# Designing a minibinder for an arf-GAP protein

The target is arf-GAP with SH3 domain, ANK repeat and PH domain-containing protein 2-like, from Perciformes.

Target sequence: RKCQDPPELHGSVSASSPHAEKAYPKQRPKRVKAIYNCVADNPDELTFSEGEVIVVDGEEDQEWWLGHIEGDPMRRGAFPVTFVHFIAD

Starting binder: QKITKKKLTIKEFDKLLDKLKDKSIVKHIKEAAKKHPNNSEPYIAKYESEKGNEYEDYALAFEKDGKTKTVKLSKRIKKKKQ

Computed backbone of the complex, before any changes:
Amino acid sequence: RKCQDPPELHGSVSASSPHAEKAYPKQRPKRVKAIYNCVADNPDELTFSEGEVIVVDGEEDQEWWLGHIEGDPMRRGAFPVTFVHFIAD
Amino acid sequence: QKITKKKLTIKEFDKLLDKLKDKSIVKHIKEAAKKHPNNSEPYIAKYESEKGNEYEDYALAFEKDGKTKTVKLSKRIKKKKQ
């Protein structure tokens, strides 16, 4: 009985799904911090409190963006840019 | 299409802001108006963006440190009755 195992790190699996690990861009979505409380006026608007961080998902217009609460993607909607500050580096 | 701007009295502006008080920025706008009672101009502006979206701004322009400052709250106008 030999005490050494052959190297089986190579090629024993017959099929594996390709993973998108070759080249994935390191993209950081914009993050903004609420500086005022806001209660949504419409069902597609985001309700948030001062201090919450919003991850920007898109732009409706120059001063109205789309986003979700960081860590809570079900809380999403349009929000006014004047109620937030960009989070610097 | 075009911007329509309507200057308001302080009393008219305060009444309109009361309808919006569930947004804490309203408190800051009211405080600015109280600090600059003779040196501020409240107004409402309705406009259409280049993308065709319509907005209504509740704004206060005032003088601070020799410069004109503006604090505003913008609301989306939903187009249910076109």

Nothing here was measured: all structures and effects on binding are computed predictions.

## Trial 1

What does D22N do in a binder loop?

Prediction: Affinity is higher. D22 sat near the target's D41, a like charge. Neutral N22 packs against target C38 and F83 and hydrogen-bonds to the backbone of V39. Relief of repulsion and these new contacts probably outweigh the loss of binder K75's salt bridge to D41. This design becomes the template, the base for further changes.

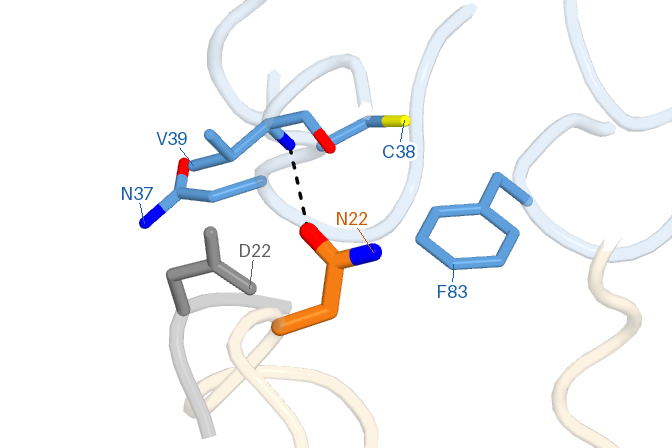
D22N beside target N37, C38, V39 and F83, with the old side chain gray, the new one orange and target residues blue. Here and below, any dashes link polar atoms that lie close in one sampled model; the discussion ignores those that don't recur across predictions.

## Trial 2

How does S49Q/K78Q fare on the binder's strands?

Prediction: Binding is much worse, and the template stays. S49 hydrogen-bonded to target D61, while K78 lay against target N42 and paired with D44. The variant has no reliable placement, so either the longer side chain at 49 or the lost charge at 78 could be responsible.

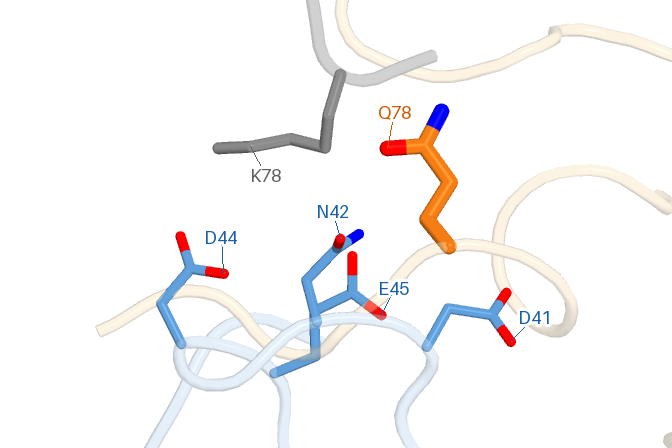
K78Q, overlaid on the earlier pose, with target D41, N42, D44 and E45.

## Trial 3

What follows from N22F/K72S?

Prediction: Affinity is far lower, so neither change is kept. F22 still touches target C38 and F83 but cannot make the side-chain hydrogen bond to V39. On strand 4, S72 gives up lysine's salt bridge to target E63 and only grazes T82. The binder shifts, and its S24 stops packing against target N37.

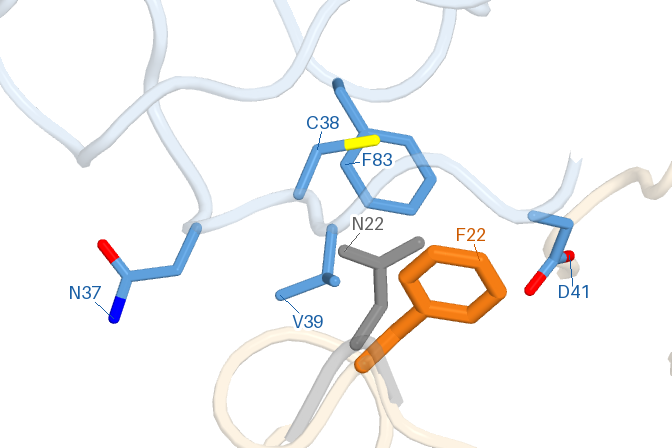
N22F, with the old binder overlaid on the new pose, near target C38, V39 and F83.

## Trial 4

What about I25M/S49K?

Prediction: The pair greatly impairs binding and is dropped. I25, in helix 2, rested on target Y36 and F83, and S49 bonded to target D61. Lysine might seem suited to that aspartate, yet no dependable complex emerges to show what either new side chain does.

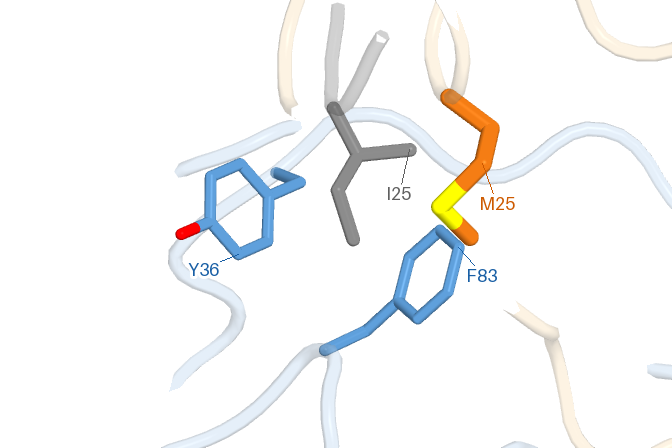
I25M, overlaid on the earlier pose, with target Y36 and F83.

## Trial 5

And if I25M comes with a different partner, as I25M/R76N?

Prediction: Binding is again far worse, leaving the template unchanged. R76, on strand 4, formed salt bridges with target D44, E45 and E60 and lay against W64. Short, neutral asparagine is unlikely to replace that network, but the binder's position is uncertain and I25M may share the blame.

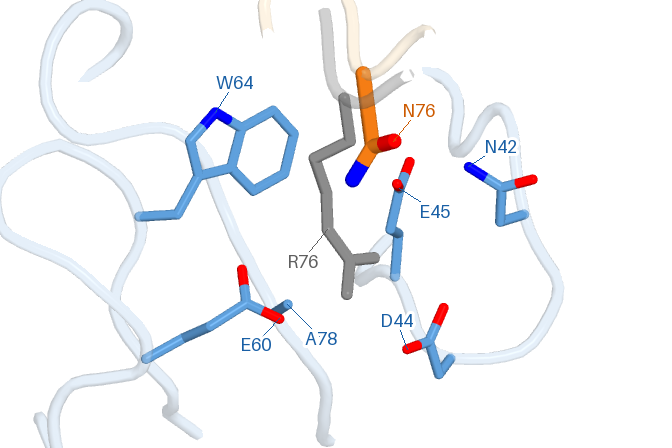
R76N, overlaid on the earlier pose, with target D44, E45, E60 and W64.

## Trial 6

Where does L8V/K72I lead?

Prediction: The binder binds better, and both changes enter the template. Loop position 8 has no lasting target contact either way. I72 trades the salt bridge to target E63 for packing on H19 and T82, plus a backbone hydrogen bond to T82. As the binder shifts, its I3 reaches target P18 and its Y43 bonds to H19. Nonpolar bulk at 72, which serine lacked, plausibly helps, though neither substitution was tested alone.

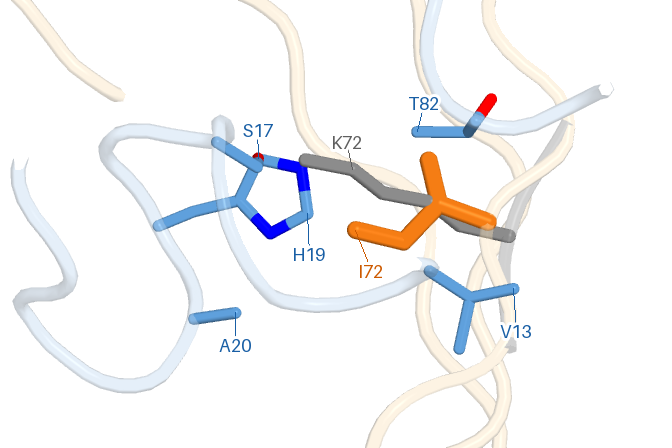
K72I, with the old binder overlaid on the new pose, near target H19, A20 and T82.

## Trial 7

What is the effect of S24D/K51Y/A59G/S74A?

Prediction: Affinity falls sharply, and the template is retained. Position 24 loses its packing on target Y36 and N37, and 59 its faint touch on H19. Y51 lies against target E63, where lysine bonded to the backbone of E60. A74, lacking serine's hydroxyl, loses hydrogen bonds to target E63 and W64 and meets N37 instead. The binder docks differently, so no single cause stands out.

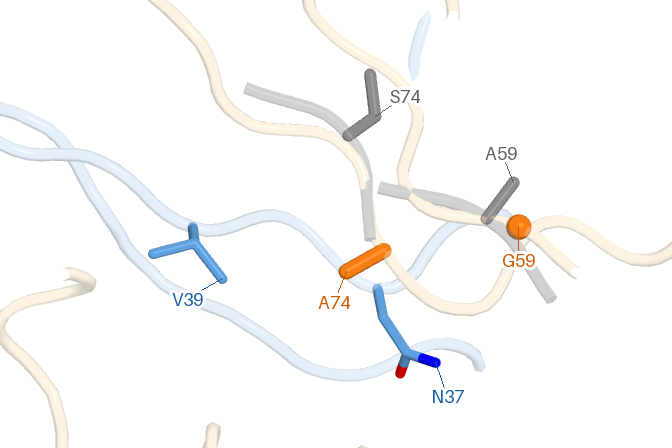
S74A and A59G, with the old binder overlaid on the new pose, and target N37 and V39.

## Trial 8

How does the binder respond to K5L/H28M?

Prediction: It binds much worse, and both changes are discarded. K5 had no stable contact, whereas H28, in helix 2, packed against target Y36. Losing that ring contact may matter, but the variant cannot be placed with confidence.

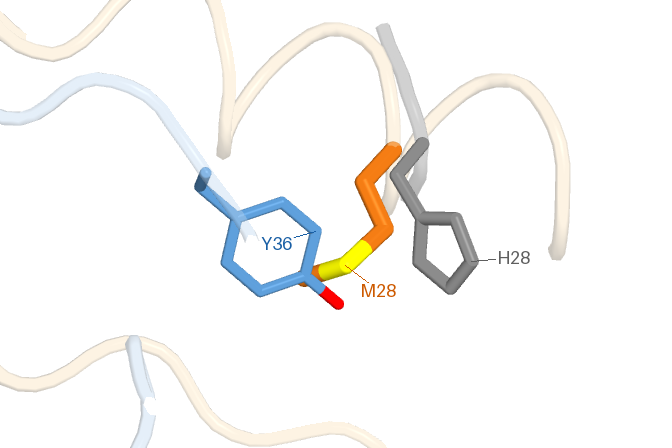
H28M, overlaid on the earlier pose, with target Y36.

## Trial 9

What happens with V71I/K75N, both on strand 4?

Prediction: Binding is strongly impaired, so the template stands. V71 only brushed target Y36, and K75 paired with target D41, a salt bridge asparagine cannot form. With no trustworthy complex, lost charge and added bulk cannot be told apart.

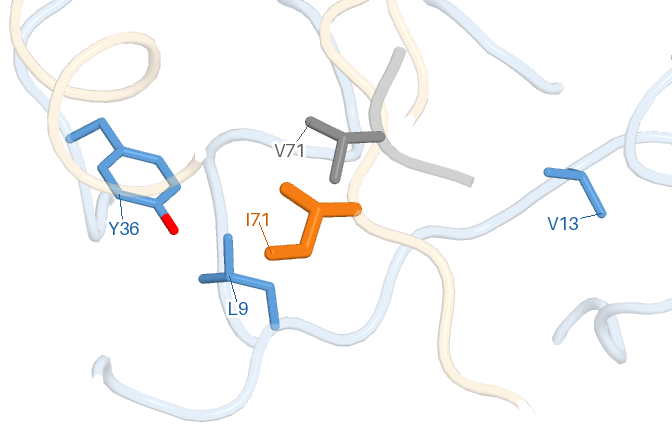
V71I with target L9, V13 and Y36.

## Trial 10

What does I3R do on strand 1?

Prediction: Affinity is lower, and I3 stays. Isoleucine packed against target P18, while arginine finds no steady partner. The binder moves, its Y43 losing target H19 and its Y47 losing P18. This lone change suggests that a nonpolar contact here steadies the neighbouring ones.

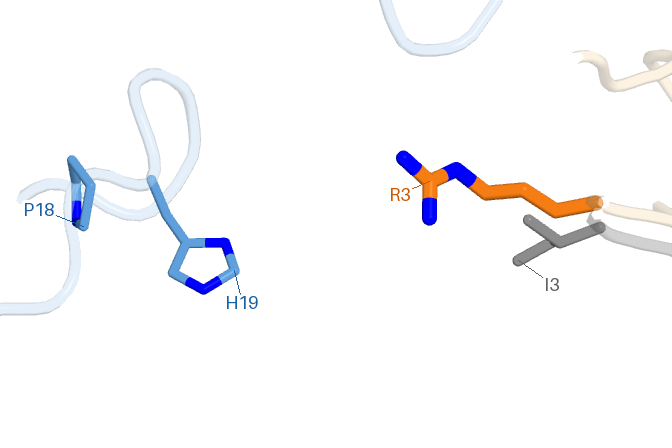
I3R with target P18 and H19.

## Trial 11

How do the charge-preserving changes D57E/K79R fare?

Prediction: They bind far worse and are set aside. D57, on strand 3, packed against and hydrogen-bonded to target H19, close to the like-charged E63; K79 had no persistent contact. A longer acid might disturb that fit, though no credible placement is available to check.

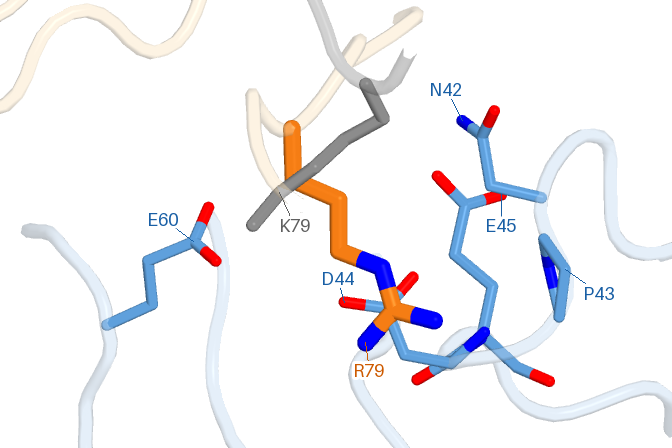
K79R, overlaid on the earlier pose, with target D44, E45 and E60.

## Trial 12

What comes of E50K/K81G in the binder's loops?

Prediction: Binding improves, giving a new template. Neither position holds a target contact before or after. However, binder K51 gains packing on target E60 and a bond to the backbone of E59, while N53 takes over from Y55 in bonding to E60. Removing a negative charge near this acidic stretch may help indirectly.

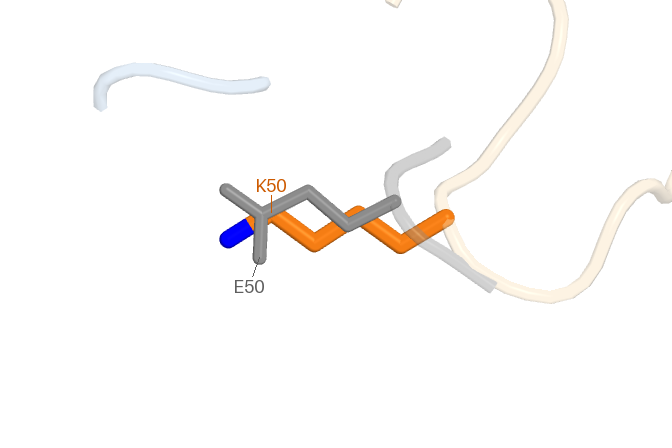
E50K, with no target residue near enough to be drawn.

## Trial 13

What about K21R/Y55Q?

Prediction: Affinity is much lower, and the template holds. Loop residue K21 paired with target D41 and bonded to the backbone of A40. Y55 bonded to target D61 and packed on D61 and W64. Arginine keeps the charge while glutamine loses the ring, making Y55Q the likelier cause, but the variant's position is unresolved.

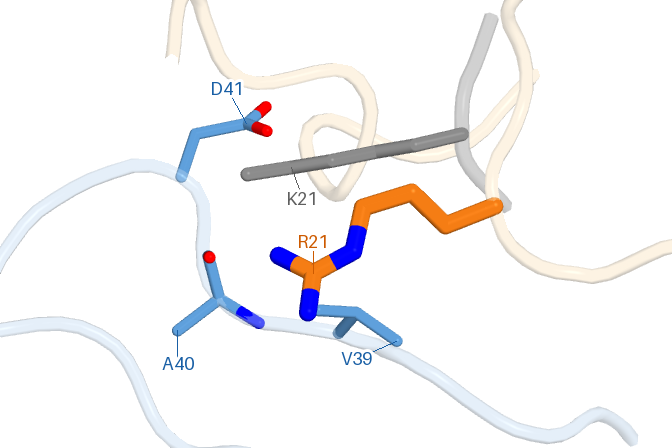
K21R, overlaid on the earlier pose, with target V39, A40 and D41.

## Trial 14

What is the result of K5R/K21T/I25Q/K75R?

Prediction: The set severely impairs binding and is not kept. R5 and R75 turn glancing contacts into a bond to the target's H19 backbone and a salt bridge to D41, respectively. T21 hydrogen-bonds to D41 but loses lysine's salt bridge and its bond to A40. Q25 puts a polar group against target Y36 and F83. The binder shifts, and its S49, N53 and L73 shed contacts; the losses apparently outweigh the gains.

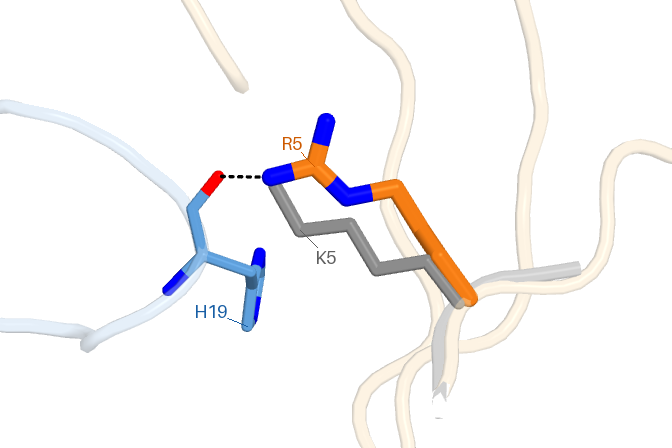
K5R, with the old binder overlaid on the new pose, beside target H19.

## Trial 15

How does L20Q/N38D/K64E/T68A perform?

Prediction: Affinity is higher, and all four join the template. None of the new residues contacts the target steadily; of the old ones, only T68 grazed it, at E21. After a shift, binder H28 gains a hydrogen bond to target Y36, while binder L73 leaves F83 and K79 loses a salt bridge to E60. These contacts do not clearly explain the gain.

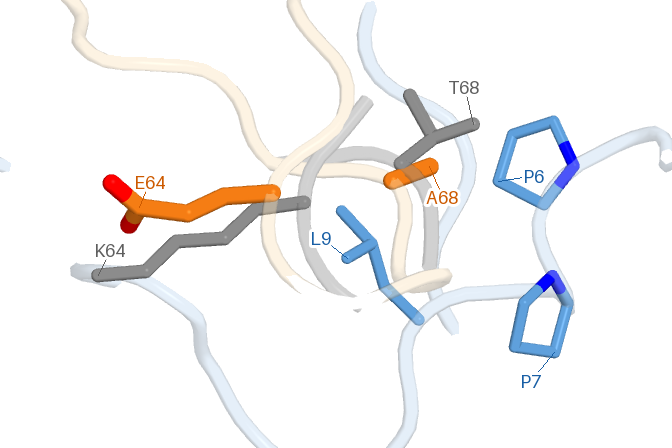
T68A and K64E, with the old binder overlaid on the new pose, and target P6, P7 and L9.

## Trial 16

What does S74P do on strand 4?

Prediction: The binder binds worse, so S74 remains. Proline packs against target W64, P80 and F83 but loses serine's hydrogen bond to W64. The binder shifts: its K5 and Y55 gain bonds, but K21 loses its salt bridge to target D41, S49 its packing on D61, and K51 its bond to E59. The extra packing seems not to repay these losses.

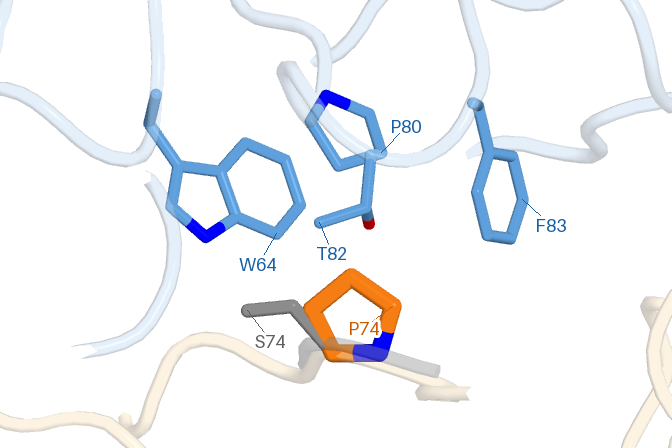
S74P with target W64, P80, T82 and F83.

## What the target wants

The best design comes from trial 15 and carries L8V/L20Q/D22N/N38D/E50K/K64E/T68A/K72I/K81G. It is predicted to bind far better than the start, with a confidently modelled interface.

Final binder: QKITKKKVTIKEFDKLLDKQKNKSIVKHIKEAAKKHPDNSEPYIAKYESKKGNEYEDYALAFEEDGKAKTVILSKRIKKKGQ

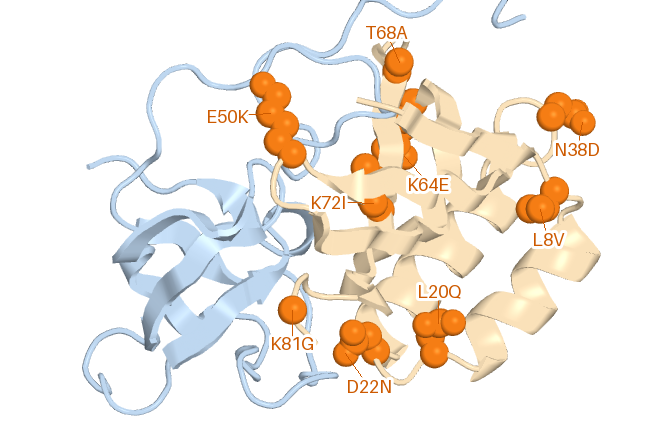
The final complex, with the target pale blue, the binder pale orange and side chains that differ from the start as orange spheres.

The predictions favor positive and hydrogen-bonding side chains facing the target's acids: binder R76 at D44, E45 and E60, K21 at D41, and S49, K51, N53 and Y55 along E59 to D61. They favor nonpolar or ring-bearing residues at the target's rings: binder I3 and Y47 at P18, Y43 and I72 at H19, I25 at Y36 and F83, H28 at Y36, and Y55 at W64. Small polar residues supply specific bonds: binder N22 to the backbone of target V39, S24 to that of N37, D57 to H19, and S74 to W64.

The clearest things to avoid, each isolated by a single change, are aspartate at binder position 22, arginine at 3 and proline at 74. The other preferences rest on modelled contacts and combined changes, and are less certain.